Swapping side chains on a nanobody against a UVR domain-containing protein

An arginine on a loop stands out in this site, which is otherwise built largely from helices rich in phenylalanine and leucine. The target is a UVR domain-containing protein from a Verrucomicrobiota bacterium, possibly just one domain of it. All structures and binding outcomes here are computed, and none comes from an experiment.

Target sequence: MRGAATGGNPILSLSLFQINDFEGVVRDTQRNLDLFTFVNEHTDREDFSWGLQQFRPYVLMMNTRAKASISLAQGKFADAIVEIERGREAIVDFLQQSNFPELVSKSAEIAFLDEWLEEVRAKRPLSKLEIMQREMETAIAKELYERAAELRDAIKLLKTQKQV

Starting nanobody: QVQLQESGGGLVQPGGSLTLSCAASGYTGDILMMGWFRQAPGKENEGVAAISTDGGEPTYADSVKGRFTISRDNAKDTVYLRMNSLKPEDTAIYYCASLSKHGGYLFPKMYWGQGTQVTVSS

This is the structural model for those sequences.
Amino acid sequence: MRGAATGGNPILSLSLFQINDFEGVVRDTQRNLDLFTFVNEHTDREDFSWGLQQFRPYVLMMNTRAKASISLAQGKFADAIVEIERGREAIVDFLQQSNFPELVSKSAEIAFLDEWLEEVRAKRPLSKLEIMQREMETAIAKELYERAAELRDAIKLLKTQKQV
Amino acid sequence: QVQLQESGGGLVQPGGSLTLSCAASGYTGDILMMGWFRQAPGKENEGVAAISTDGGEPTYADSVKGRFTISRDNAKDTVYLRMNSLKPEDTAIYYCASLSKHGGYLFPKMYWGQGTQVTVSS
């Protein structure tokens, strides 16, 4: 057994403390969003409201980062992808409804979430079918055609079983 | 370290009055606004009232307009919520909140108190 003595224990690692930090970020960013909404709905002062609301894309991005990171720490890649997509859409919707809809194309927050979404999609565990499809493509690229034909047949059989 | 200390909660009969106070301390930058949120059992957190430090009209939720008054002591970084004509629907934990600049590149940070219980019971 290893990793038990001096902070090397994987179960008690600093990564578990980061999960708790992410929950704090979700709570704190949600409180900011709630305040921005309250002010925007009840003030006559548009300059004061925008003075807060201009931070909404950044706060939404941080809220999204925290939520998706909690899912990723649990191995739930599909849930993380949904969280990132929802956060991205929330930023787009806010900017489109604002007096500055052109900011959608200039948002660093959207750009970050788009890049991160592609990274998370690339790292998610592949299904058995997806693994076999990648192995077949690799076999073709390496001119291992007997192996590629074996994978093609196995893929076809697997798809026939799922269609039932 | 910014700290918010609420006081003034308690049990009151319908139609009664309470005044909540919240003192802010330990801040290192400008306080931009202070306010009150509340959370009733089984309900989402909702804004009650807010006041900016740059001198504007306070902001109130529709459900409390005319009954609640928020005010700020400019010299003490203290905010008050005077609650009149209390109804059972006002029963909640009331949280003081402060939105403050934090040095450097940080966006304004929200600080919250621990909350004070207000119970309006018939």
């Amino acid at each position: 057994m290893r990793g038990a003595a001096t902070g090397g224990n994987p179960i008690l690692s600093l990564s578990l403390f980061q999960i708790n930090d992410f929950e704090g970020v979700v709570r704190d960013t949600q409180r900011n969003l709630d305040l921005f909404t309250f002010v925007n709905e009840h003030t006559d002062r548009e300059d004061f409201s925008w003075g807060l609301q201009q931070f909404r894309p950044y706060v939404l991005m941080m809220n999204t980062r925290a939520k998706a990171s909690i899912s990723l720490a649990q191995g739930k890649f599909a849930d993380a992808i949904v969280e990132i997509e929802r956060g991205r859409e929330a930023i787009v919707d806010f900017l489109q409804q604002s007096n500055f809809p052109e900011l959608v194309s200039k948002s660093a927050e959207i750009a970050f979430l788009d890049e991160w979404l592609e990274e998370v999609r690339a790292k998610r565990p592949l299904s058995k079918l997806e693994i076999m499809q990648r192995e077949m493509e690799t076999a073709i690229a390496k001119e291992l055609y007997e192996r590629a034909a074996e994978l093609r047949d196995a893929i076809k059989l697997l798809k026939t079983q799922k269609q039932v | 370290q910014v700290q918010l200390q609420e006081s003034g909660g308690g049990l009151v009969q319908p139609g009664g009055s309470l005044t909540l106070s919240c003192a802010a301390s330990g801040y290192t930058g400008d306080i931009l606004m202070m306010g009150w949120f509340r959370q009733a059992p089984g309900k989402e957190n909702e804004g009650v009232a807010a006041i900016s430090t740059d001198g504007g009209e306070p902001t109130y939720a529709d459900s409390v307009k005319g009954r609640f008054t928020i005010s700020r002591d400019n010299a003490k970084d203290t905010v008050y919520l005077r609650m009149n004509s209390l109804k059972p629907e006002d029963t909640a934990i009331y949280y003081c909140a402060s939105l403050s600049k934090h040095g450097g590149y940080l966006f304004p940070k929200m600080y919250w108190g621990q909350g004070t219980q207000v119970t309006v019971s018939s």

Numbering runs sequentially along each chain, without an antibody scheme, and swaps always refer to the binder. Initially, binder D54 in CDR2 forms a salt bridge with that arginine, target R45. Binder M33 in CDR1 lies against target L35, V39, F48 and L52, while binder F107 in CDR3 meets target F55, Y58 and V59.

The first variant, G56D+F107H+M110I, gives a predicted loss against the start. Previously, binder G56 grazed target R45, F107 covered an aromatic patch and M110 met target L35. The variant has no reliable pose. Polar histidine may suit that patch poorly, but the swaps cannot be separated.

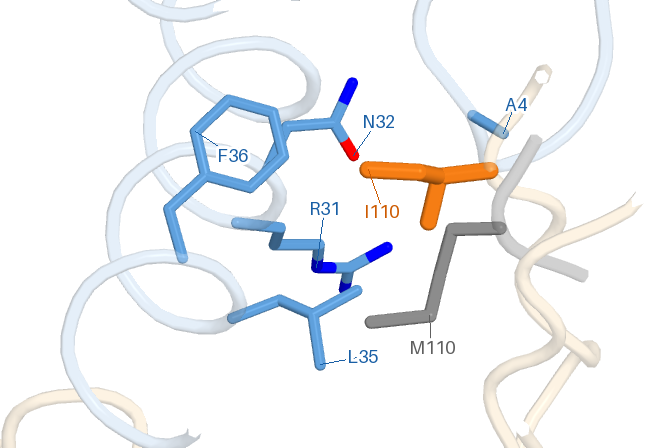
M110I near target R31, N32 and L35, with the old side chain gray, the new one orange and target residues blue. Only one of the repeated predictions is pictured each time, with dashes for its possible hydrogen bonds; the description keeps to bonds found in a majority of the models.

E57D+G103P+F107Y+M110L brings a predicted gain and becomes the best design so far. The pose shifts. Binder Y107 keeps target F55 and Y58 but releases V59, and position 110 moves from target L35 to N32. Binder D57 now brushes target R45, while position 103 still makes no steady contact. Tyrosine preserves an aromatic face, which plausibly suits its neighbors, though no single swap can claim the gain.

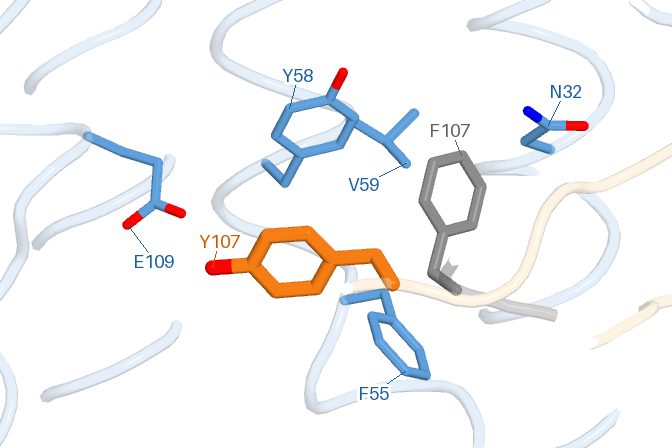
F107Y beside target F55, Y58 and V59.

For A50T+D54E+K109M+Y111F, the prediction is a loss. Binder T50 settles against target F38, and in CDR3, M109 gains target N9, P10 and I11 while F111 gains N9. However, the pose shifts, and the longer acid at 54 loses the salt bridge to target R45. New contacts on a loop may not repay disruption elsewhere.

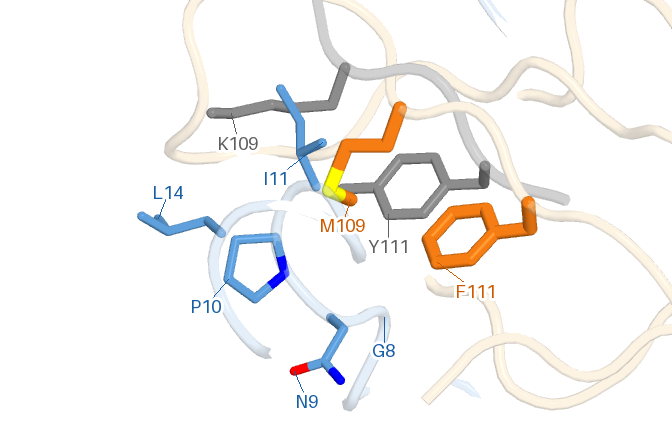
K109M+Y111F near target N9, P10 and I11.

M33V alone yields a predicted gain and is carried forward. Valine keeps target F48 and L52 while giving up L35, and binder D54 no longer sits close to the like charge of target D47. A compact hydrophobic side chain may let the neighboring loops seat more comfortably.

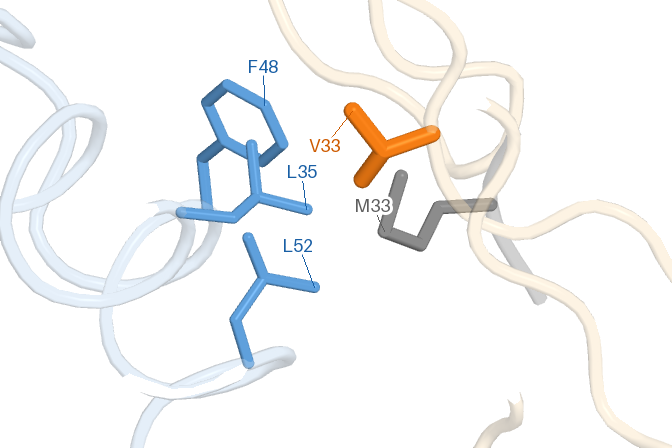
M33V among target L35, F48 and L52.

V33S+G56Y+T59H+L106Q produces a large predicted loss, and no dependable pose emerges. Binder V33 had contacted target F48 and L52, T59 had met target F38 and H42, and L106 had rested on target Y58. Polar replacements at 33 and 106 could weaken that packing, while rings at 56, formerly grazing target R45, and at 59 could crowd CDR2.

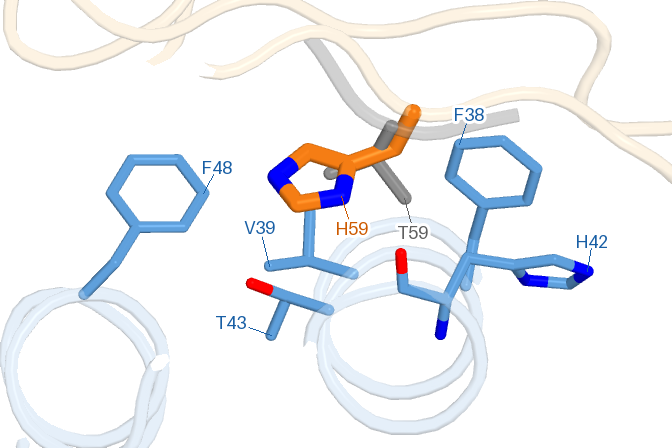
T59H near target F38, H42 and T43.

A predicted loss also follows L32P+V33F+D57H+L99F. Binder F99 turns glancing contacts into packing against target L35, F36, L52 and F55, and H57 hydrogen-bonds to target R45. Binder F33 trades target L52 for L35, P32 stays out of contact, and A50 loses target F38. The richer contacts do not explain the result, though two added phenylalanines may overfill the space.

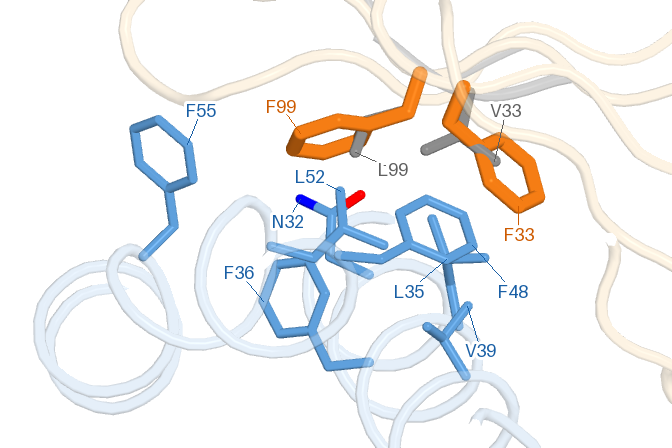
L99F+V33F facing target L35, F36, F48, L52 and F55.

G55S+P58T+K101L+L106P gives a predicted gain, making it the best design so far. The direct changes are modest: binder T58 newly grazes target F48, L101 grazes target F55, P106 retains target Y58 and S55 makes no steady contact. Elsewhere, binder V33 loses target F48, but D57 gains that ring and a salt bridge to target R45. The benefit may come from reshaped loops.

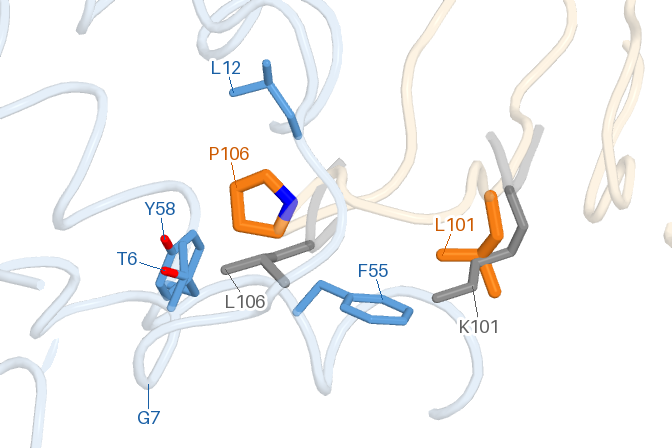
L106P+K101L near target F55 and Y58.

L32M+D54S+T59P adds a predicted gain, and all three swaps are kept. Binder P59 retains target F38, H42, T43 and F48, but gives up V39 and threonine's hydrogen bonds to the target backbone. Binder M32 extends a light touch from target F55 to G51 and L52, and position 54 is out of contact before and after. Binder D57 exchanges its salt bridge for a hydrogen bond to target T43, while V33 regains target F48 and Y107 regains target F55. Proline's rigid, nonpolar ring may suit this aromatic surface, although its effect is not isolated.

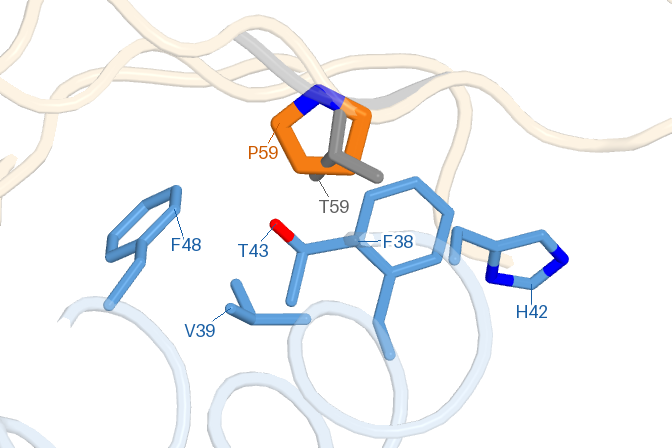
T59P against target F38, H42, T43 and F48.

With S55Y+P59H+L110Y comes a large predicted loss. No trustworthy pose remains to compare with binder S55 near target R45, P59 against target F38 and H42, or L110 against target R31 and N32. Every swap adds bulk, so crowding is plausible. Histidine at 59 has now appeared twice in variants with no reliable pose.

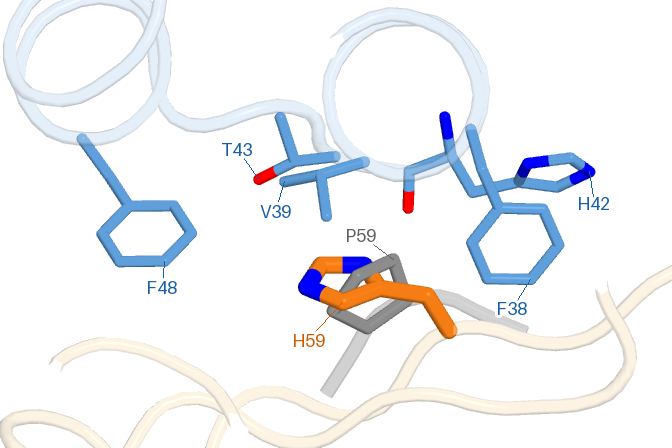
P59H near target F38, H42 and F48.

A50Y+L101F+Y107F leaves predicted binding about level, so it is not adopted. Binder Y50 adds target L35 to its F38 contact, while framework F37 loses target L35. Binder F101 presses more firmly on target F55, and F107 keeps the same partners as tyrosine. The hydroxyl at 107 therefore looks dispensable in this combination.

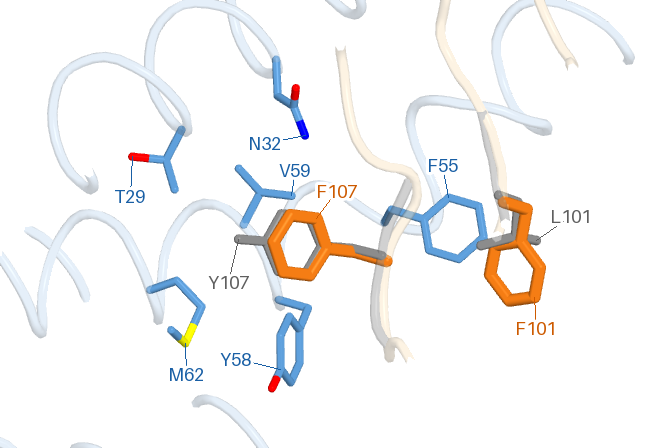
Y107F+L101F beside target F55, Y58 and V59.

G29F+S55G+P59T+Y105I results in a predicted loss. Binder T59 recovers its bonds to the target backbone and D57 its salt bridge, but position 59 loses target F48 and Y107 loses target F55. Positions 55 and 105 give up their faint contacts, and 29 still has none. Aromatic packing may matter more here than those polar bonds.

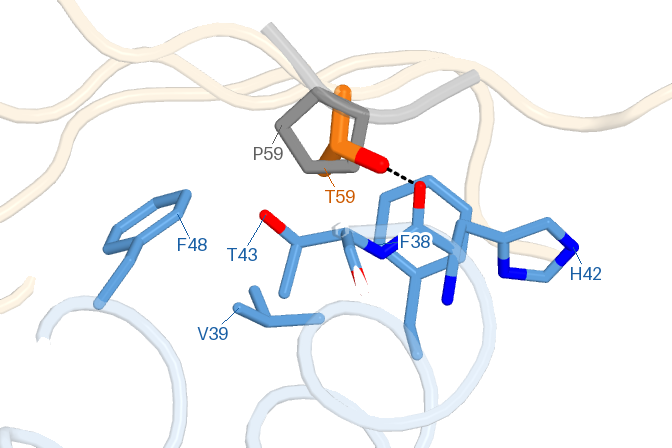
P59T near target F38, V39, H42 and T43.

P59T+L99I+Y105F+P108W leads to a large predicted loss. Binder W108 spreads from target F55 onto Y58 and V59, but the backbone hydrogen bond from position 108 to target N32 disappears. Binder I99 adds target F36, F105 drifts from target A5 and T6 to I11, and T59 again releases target F48. The pose shifts, placing binder D57 near the like charge of target D47. Tryptophan may compete for space with binder Y107, which loses target V59.

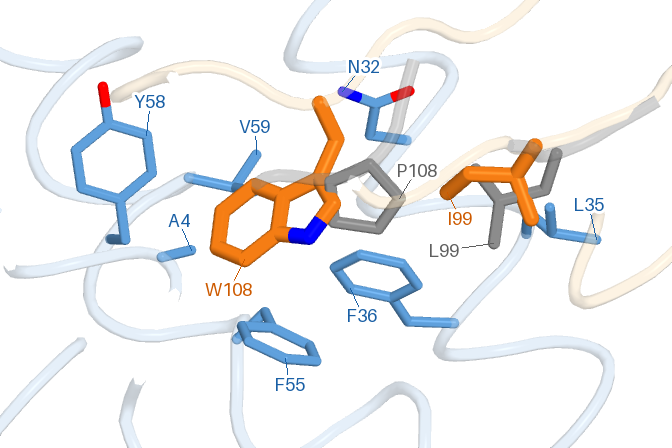
P108W+L99I near target N32, L35, F36, F55 and Y58.

P106E makes little predicted difference, and proline stays. Glutamate leaves target Y58 and only brushes F55, while binder Y107 loses target F55. Position 106 appears tolerant, perhaps because a charged tip can remain in solvent.

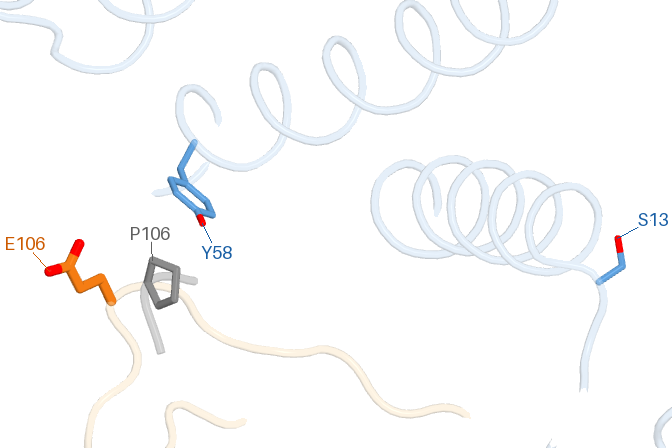
P106E near target S13 and Y58.

S52F+S55W+Y105W+P106T shows a large predicted loss. Binder F52 moves from target F48 to V39 and L52, and W55 leaves target R45 for F48. Binder T106 hydrogen-bonds to target Y58, and position 105 loses its light contacts. Meanwhile, binder V33 loses both its partners and D57 loses target F48, suggesting that the new CDR2 rings displace existing packing.

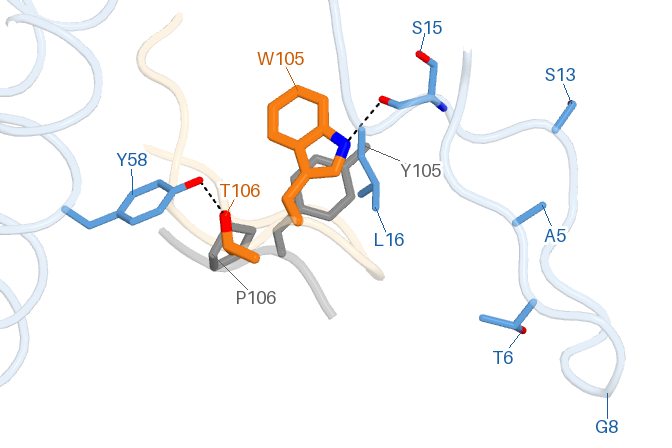
Y105W+P106T near target A5, T6 and Y58.

M32I+V33I+Y105I registers a predicted loss. Binder I33 keeps target F48 and L52, I32 retains only a light touch on target L52, and position 105 shifts from target A5 and T6 to L12. Binder A50 loses target F38. These small differences offer no clear explanation.

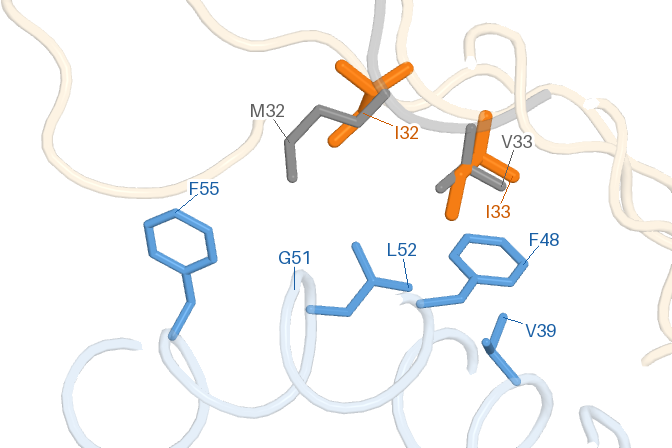
V33I+M32I near target F48, G51, L52 and F55.

The overall best is the design completed by L32M+D54S+T59P. It also carries E57D+G103P+F107Y+M110L, M33V and G55S+P58T+K101L+L106P, and shows a large predicted gain over the start, with a confidently modelled interface.

Final nanobody: QVQLQESGGGLVQPGGSLTLSCAASGYTGDIMVMGWFRQAPGKENEGVAAISTSSGDTPYADSVKGRFTISRDNAKDTVYLRMNSLKPEDTAIYYCASLSLHPGYPYPKLYWGQGTQVTVSS

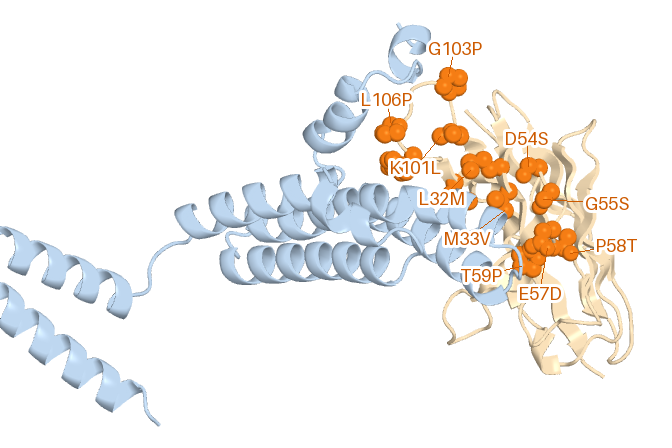
The final complex, with the target pale blue, the binder pale orange and side chains that differ from the start as orange spheres.

The predictions favor compact side chains around target F38, F48 and L52: binder valine at 33, the only gain traced to a single swap, alongside serine at 52 and proline at 59. Binder D57 bonds to target T43 and rests against R45 without needing a salt bridge. Target F55, Y58 and V59 suit tyrosine or phenylalanine at binder 107, with P108 beside it keeping a backbone bond to target N32. Binder F37 and L99 cover target L35, and binder L110 and W112 cover target R31.

On the evidence of combined swaps, the predictions disfavor histidine at binder 59 and large rings at 33, 52, 55 and 108. They favor preserving the fit against the target's aromatic helices over simply adding contacts.